# Mutating a nanobody against a bacterial DUF5659 protein

The target is a bacterial DUF5659 domain-containing protein.

Target sequence: MAASSLETTDIFRGAFFMCMGGDLADIRFRTNGKQIATFSFTGEDLQKHDLAYRNGRALVNPLQFREALNHLRDILFERLRKQQSQRNEMRYDRKRKDKRHQAYSRY

Starting nanobody, numbered sequentially along the chain: QVQLVESGGGLVQPGGSLRLSCAASRSIFRFLTVGWYRQAPGKERESVASHTPGGSTEYADSVKGRFTISRDNAKNTVYLQMNSLKPEDTAVYYCTTYESALGEESWGQGTQVTVSS

Predicted complex (target, then binder):
């Protein structure tokens, strides 16, 4: 069985991959516009599972899916908190530098 | 975070066997990579075995062919079957979980395994 990777912005598709034994490897965010998360998964036969999902042929235990979805949401919220903290830190630095620049330019 | 409790350690003679168990507090355990680490006196902690949510396993070279990691998702439990034990396997054994997307680990309190005549 070949190792594979897949990315998706669809958290429900992500929860399905987790039910099929996929490992959530990372979450990435766009820096411009709306906050959009991309979930990166690794695992065996992910492309096969993705095809079943897209064609409406996927089967999953409902309780397991709910647990996967809740877990994925928890991870997403934690990553959003970390990303927002990093962004706030950058904005604070820019505002402090801009304030000093404005003071000099008055002259 | 997942609470982990190990059991099954003890004193055993060389060549003997032990089965370690690790009970997890949450069903999300099945979505995590789980593993066993050990730490012998005066040594650094080392990876012994790991088991991914998809069923892939990895072992330290020193234990290949002697140790087997397995998982029972219905019981939220991971096991380490240790056969052909040697004195150099003496250590505190820790059950672990790893969440790659957060870089977060959870550790049990450890269980002592002593292999001695």
């Amino acid at each position: 069985m070949a190792a594979s990777s897949l990315e998706t912005t669809d958290i429900f598709r992500g929860a399905f991959f987790m039910c099929m034994g996929g490992d959530l490897a990372d979450i990435r965010f766009r820096t411009n516009g709306k906050q959009i998360a991309t979930f990166s998964f690794t695992g065996e036969d992910l492309q096969k599972h993705d095809l079943a999902y897209r064609n409406g042929r996927a089967l999953v235990n409902p309780l397991q899916f709910r647990e996967a979805l809740n877990h994925l949401r928890d991870i997403l919220f934690e990553r959003l908190r970390k990303q927002q903290s990093q962004r706030n830190e950058m904005r604070y630095d820019r505002k402090r530098k801009d304030k000093r620049h404005q003071a000099y330019s008055r002259y | 975070q997942v609470q982990l409790v190990e059991s099954g350690g003890g004193l055993v003679q060389p060549g003997g066997s032990l089965r370690l168990s690790c009970a997890a507090s949450r069903s999300i355990f099945r979505f995590l990579t789980v593993g066993w680490y050990r730490q012998a006196p005066g040594k650094e902690r080392e990876s012994v075995a790991s088991h991914t949510p998809g069923g892939s396993t990895e072992y330290a070279d020193s234990v290949k062919g002697r140790f087997t990691i397995s998982r029972d998702n219905a019981k939220n439990t991971v096991y380490l079957q240790m056969n052909s034990l040697k004195p150099e396997d003496t250590a505190v054994y820790y059950c672990t979980t790893y969440e790659s997307a957060l870089g977060e680990e959870s550790w049990g309190q450890g269980t002592q395994v002593t292999v001695s005549s």

All structures and binding changes here are computed predictions, and none has been confirmed by measurement.

## 1. What do L32M, G54P and S56L do to the starting design?

In the nanobody, L32 of CDR1 grazes target H71 and S56 of CDR2 grazes target E44. G54, also in CDR2, forms a backbone hydrogen bond with G21 in a target loop.

The variant ranks far lower, so the starting design remains the current lead. No reliable pose emerges. Proline lacks an amide hydrogen and restricts the backbone, so it may disrupt the G21 bond, though the other mutations could contribute.

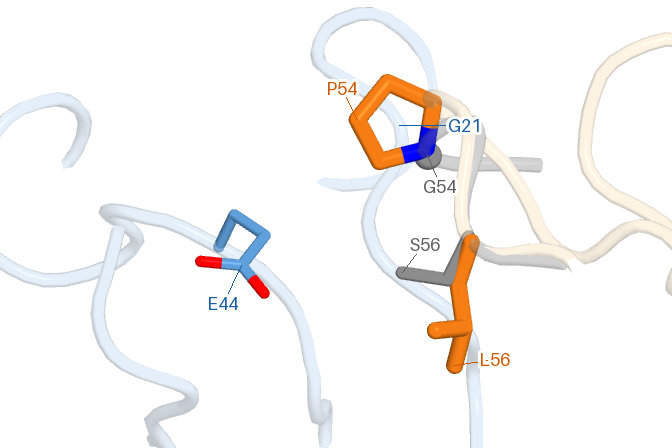
G54P and S56L are overlaid on the earlier pose near target G21 and E44, with old side chains gray, new ones orange and target residues blue. Only one of the repeated predictions is pictured each time, with dashes for its possible hydrogen bonds; a bond that most other predictions lack is treated as absent in the text.

## 2. How does CDR3 respond to E99D and S100I?

Nanobody E99 hydrogen-bonds to target H71 and rests against I75. S100 hydrogen-bonds to target D23 and contacts A25.

The pair is expected to reduce affinity sharply and is dropped. Its placement is uncertain, but aspartate has a shorter reach than glutamate, and isoleucine has no hydroxyl to offer D23.

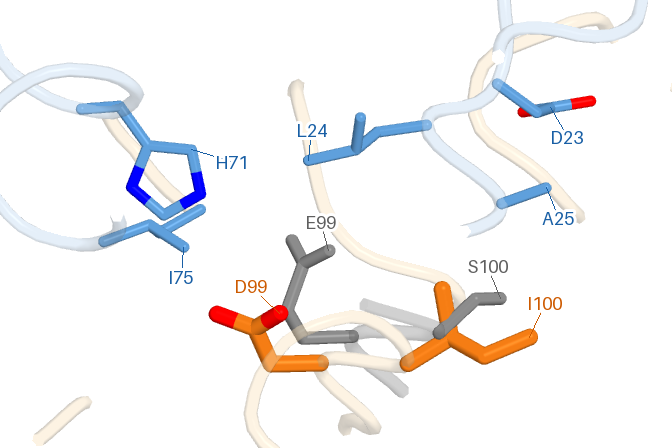
S100I and E99D are shown with target D23, L24, A25, H71 and I75.

## 3. What happens with F31W, G54I and L102H?

Nanobody F31 nestles among the target's helical residues M18, Q64, E67, A68 and H71. G54 bonds to target G21, and L102 in CDR3 lies against target I75, E78 and R79.

This variant underperforms badly in silico and is set aside, with no dependable pose. Tryptophan may overfill the F31 site, isoleucine may crowd the target loop, and histidine is a more polar partner for I75.

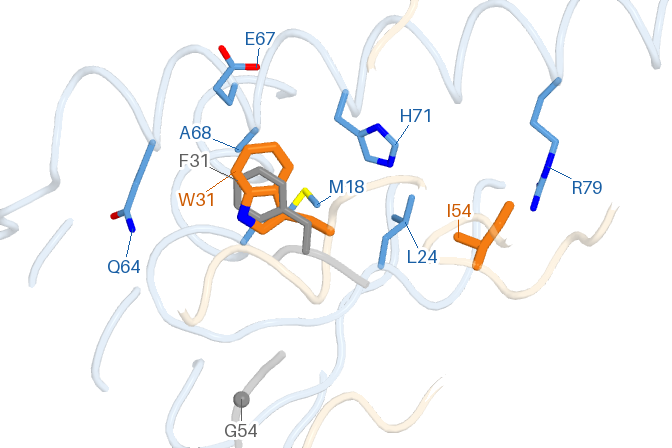
F31W and G54I are shown with target M18, Q64, E67, A68 and H71.

## 4. What follows from E99N, L102T and E104L?

All three sit in CDR3. E99 and L102 both touch target I75, E99 also bonds to H71, and E104 lies near the like charge of target E78.

Predicted binding is much worse, so the lead is unchanged. The model cannot place the variant with confidence. Any relief of charge repulsion is perhaps outweighed by shorter, polar side chains covering I75 poorly.

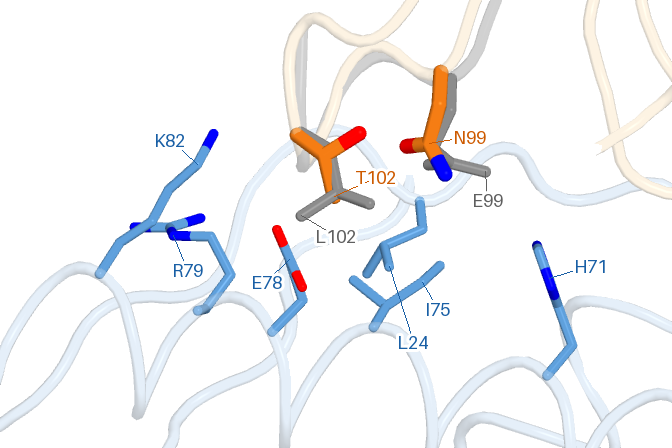
L102T and E99N are shown with target H71, I75, E78 and R79.

## 5. How do R30Q and L102M affect the interface?

R30 in CDR1 leans against target Q64, while nanobody L102 covers target I75, E78 and R79.

The variant ranks higher and becomes the current lead, carrying both mutations forward. Q30 hydrogen-bonds to target Q64 and E67, and M102 keeps leucine's partners, although nanobody E99 loses its bond to H71. Glutamine's amide, which both donates and accepts hydrogen bonds, plausibly suits this polar patch, while flexible methionine may fit the helix well. Neither can be credited alone.

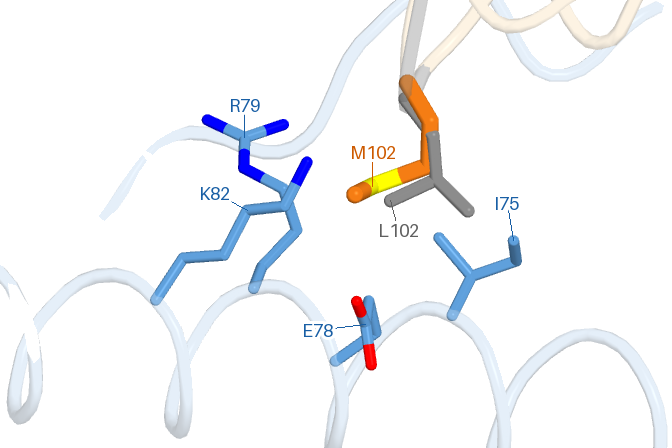
L102M is shown with target I75, E78, R79 and K82.

## 6. What is the effect of F31L and S100A?

The ring of nanobody F31 contacts target M18 and the helical stretch from Q64 to H71. S100 bonds to target D23.

Together the mutations are predicted to be strongly deleterious, and they are discarded. No trustworthy pose results. Leucine probably fills the aromatic site less well, and alanine removes the hydroxyl that suits D23.

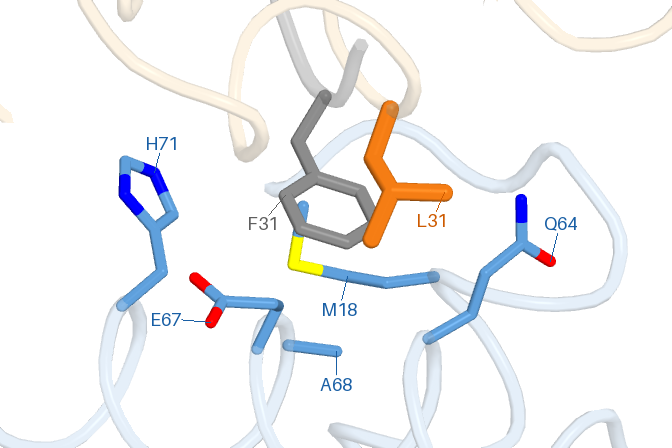
F31L is shown with target M18, Q64, E67, A68 and H71.

## 7. How does the lead take I28V and S100P?

I28 in CDR1 rests on target H71, and nanobody S100 supplies the hydrogen bond to target D23.

The variant is predicted to bind worse and is not kept. V28 still touches H71, but P100 only brushes target L24 and A25. Nanobody P53 gains contact with D23, while A101 loses a backbone hydrogen bond that it makes with L24 in the lead. Proline likely costs both the hydroxyl and the fit against the target strand, though valine may share the blame.

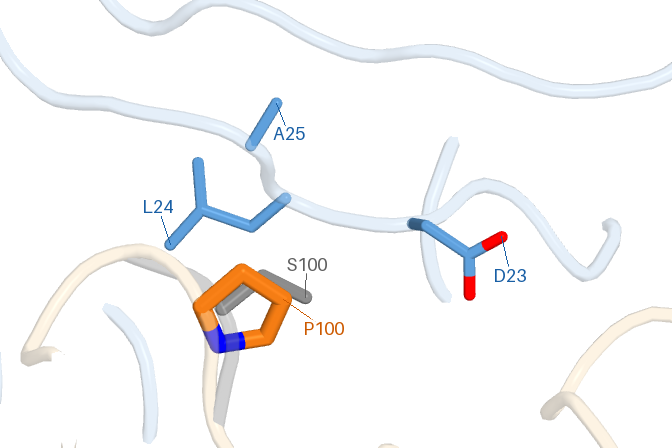
S100P is shown with target D23, L24 and A25.

## 8. What comes of Q30D, L32I and G54V?

Nanobody Q30 bonds to target Q64 and E67, L32 lightly touches H71, and G54 pairs with the backbone of G21.

A large drop in predicted affinity leaves the lead in place. The pose is unresolved, but aspartate would put a negative charge near E67, and branched valine may not adopt glycine's backbone shape.

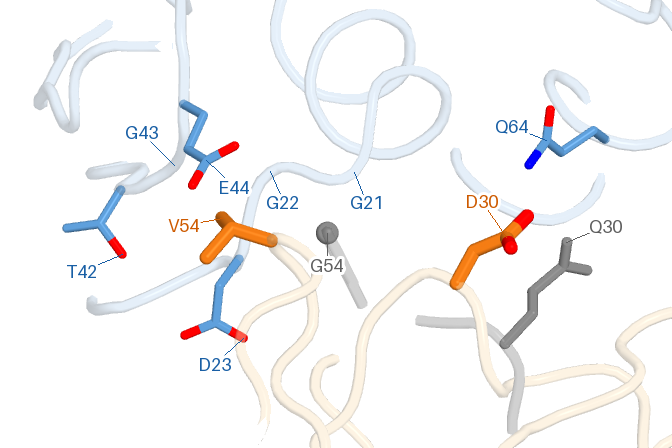
Q30D and G54V are overlaid on the earlier pose near target G21, G22, D23 and Q64.

## 9. What about P53L and A101M?

P53 in CDR2 sits against target G21. A101 in CDR3 touches target L24, pairs with its backbone, and uses its own backbone to hydrogen-bond to R79.

The variant ranks far below the lead and goes no further. No convincing pose appears. Leucine may loosen the CDR2 turn, and methionine may be too long where the backbones approach so closely.

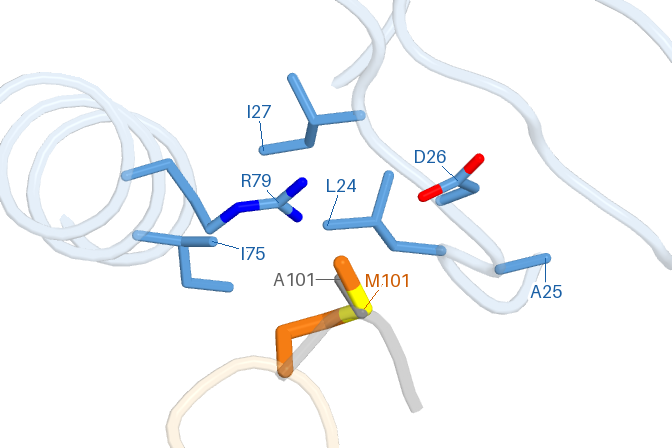
A101M is shown with target L24, A25, D26, I75 and R79.

## 10. How does CDR2 fare with P53F, G54R and S56R?

Nanobody P53 and G54 both meet target G21, and S56 skims target E44.

The combination underperforms by a wide margin in silico and is dropped. The complex cannot be modelled reliably. Arginines might complement nearby acidic residues, but so much bulk probably keeps CDR2 from lying against the target loop.

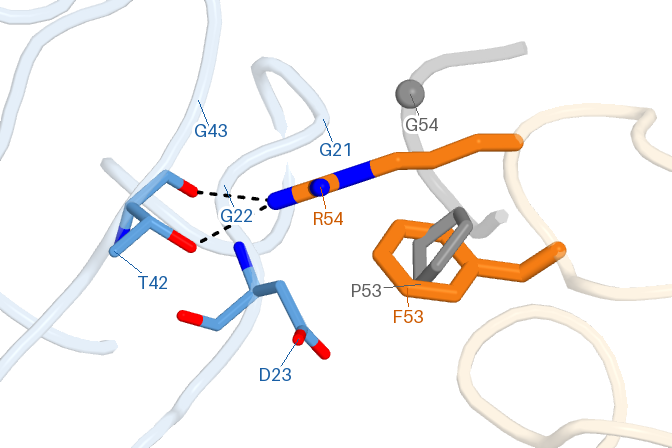
P53F and G54R are shown with target G21, G22 and D23.

## 11. What does I28V do alongside A101F?

Nanobody I28 contacts target H71, while A101 makes backbone bonds to target L24 and R79.

Affinity is expected to fall steeply, so neither mutation is kept. V28 still meets H71, and F101 touches target L24, A25, D26, I27, I75 and R79. However, the pose shifts and the backbone bonds at 101 disappear. Nanobody E99 also loses I75, and M102 loses R79. Since I28V accompanied a milder loss in variant 7, the ring is the likelier cause, gaining contacts while displacing the loop.

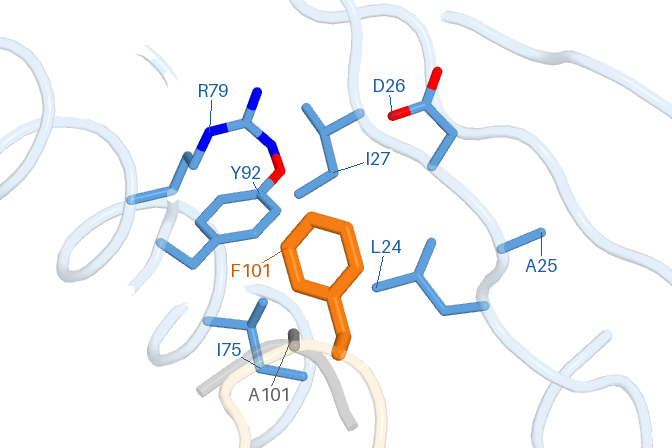
A101F is shown near target L24, A25, D26, I27, I75 and R79, with the old binder overlaid on the new pose.

## 12. Where do G54P and A101N leave the design?

Nanobody G54 and A101 each form a backbone-to-backbone bond, with target G21 and L24 respectively.

Predicted to bind far worse, this variant is also dropped. It has no well-defined pose, perhaps because both close backbone approaches are disturbed at once.

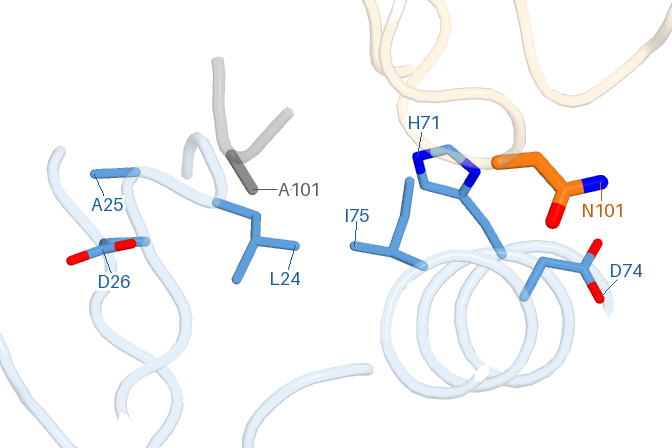
A101N is overlaid on the earlier pose near target L24, A25, D26 and I75.

## 13. What changes with S27T and M102Q?

S27 in CDR1 hydrogen-bonds to target E67, and nanobody M102 lies along target I75, E78 and R79.

The variant ranks lower, and the lead stands. T27 keeps the E67 bond and adds packing. Q102 touches I75 and R79 and bonds to R79, but loses E78, while nanobody A101 gains contact with target D26. These contacts do not clearly explain the decline, though a polar amide may suit I75 less than methionine does.

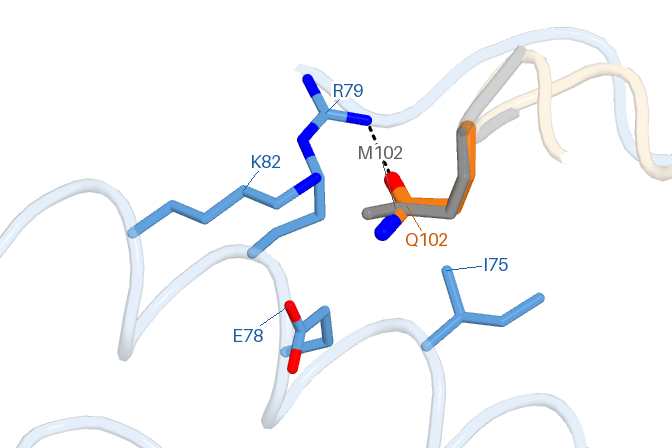
M102Q is shown with target I75, E78, R79 and K82.

## 14. What is the result of R26K, S27R and S56T?

In CDR1, R26 grazes target D74 and S27 bonds to target E67. In CDR2, S56 makes slight contact with target E44.

The three together are expected to enhance affinity, and all enter the current lead. R27 lies against E67 and forms a salt bridge with it. K26 has no stable target contact, and T56 still only brushes E44. The new charge pair is the most plausible reason, although no variant isolates it.

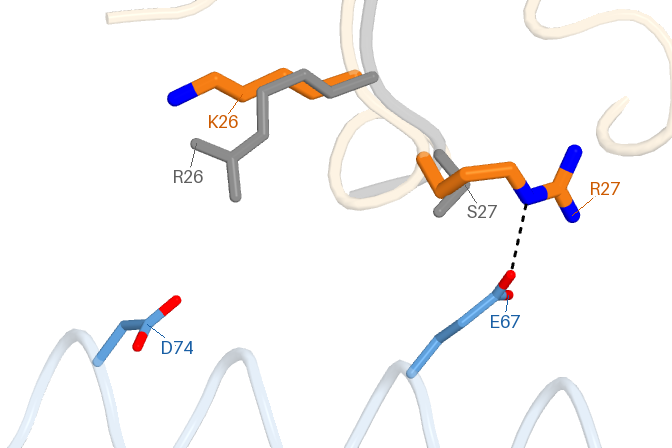
S27R and R26K are shown with target E67 and D74.

## 15. How do F31V, P53S and S100L compare with the lead?

Nanobody F31 occupies the site around target M18 and A68, P53 touches G21, and S100 bonds to D23.

They are predicted to be highly deleterious and are not retained. No credible pose is found. Valine likely underfills the aromatic site, serine may relax the CDR2 turn, and leucine's side chain cannot bond to D23.

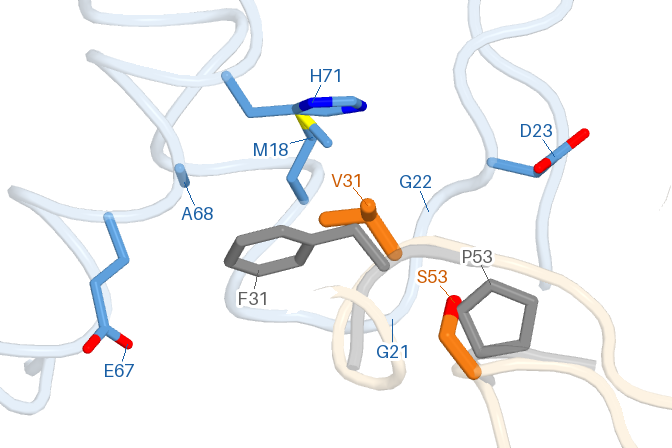
F31V and P53S are overlaid on the earlier pose near target M18, G21, A68 and H71.

## 16. What happens with P53K and A101R?

Nanobody P53 rests on target G21, and A101 holds target L24 and R79 through its backbone.

This variant ranks much lower, leaving the lead unchanged. The pose shifts: K53 forms a salt bridge with target D23 and bonds to the G22 backbone, while R101 touches only A25. Nanobody K26 pairs with target D74, E99 regains its H71 bond, and M102 trades I75 for L24. These additions apparently cannot replace the lost hydrogen bonds of nanobody G54, S100 and A101.

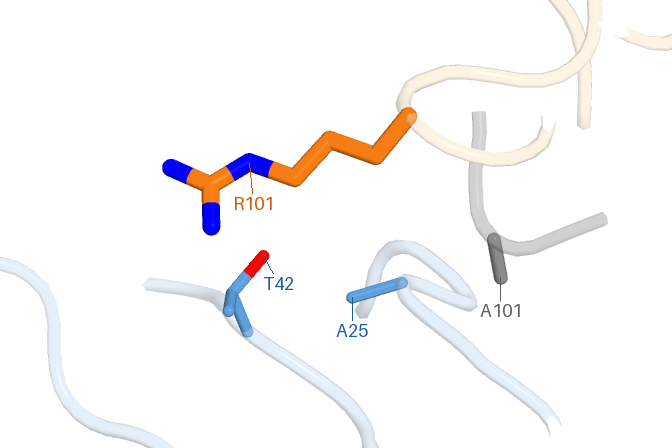
A101R is shown near target A25 and T42, with the old binder overlaid on the new pose.

## What does this target want from a binder?

The best design is variant 14, which carries R26K, S27R, R30Q, S56T and L102M. It ranks higher than the starting design, and its interface is predicted with moderate confidence.

Final sequence: QVQLVESGGGLVQPGGSLRLSCAASKRIFQFLTVGWYRQAPGKERESVASHTPGGTTEYADSVKGRFTISRDNAKNTVYLQMNSLKPEDTAVYYCTTYESAMGEESWGQGTQVTVSS

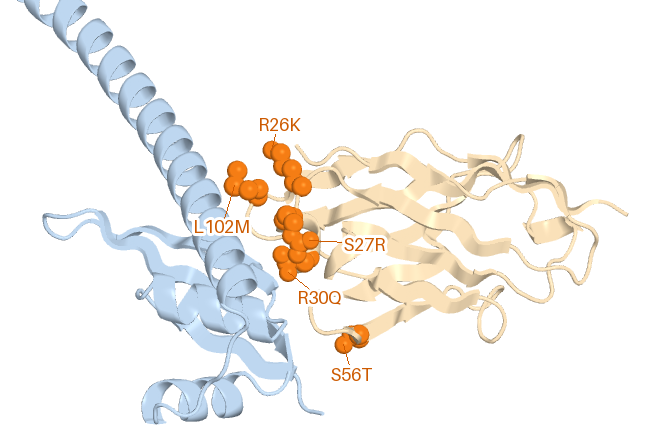
The final complex is shown with the target pale blue, the binder pale orange and side chains that differ from the start as orange spheres.

Mutations always came in groups, so preferences at single positions are inferences. Along the target's helical face, the predictions favor arginine at nanobody position 27 to pair with E67 and glutamine at 30 to bond with Q64 and E67. They favor keeping I28 against H71, F31 in the site around M18 and A68, and E99 beside I75. Position 102 appears to suit a flexible hydrophobic side chain, with methionine reaching target I75, E78, R79 and K82 in the final model.

At the target's loop and strand, the predictions favor compact residues that let the backbones meet: nanobody P53 and G54 at G21, the S100 hydroxyl at D23, and A101 at L24 and R79. They disfavor bulk at 53, 54 and 101, loss of the hydroxyl at 100, resizing F31 and polar residues at 102. Extra contacts and salt bridges seem a poor trade when they displace those backbone bonds.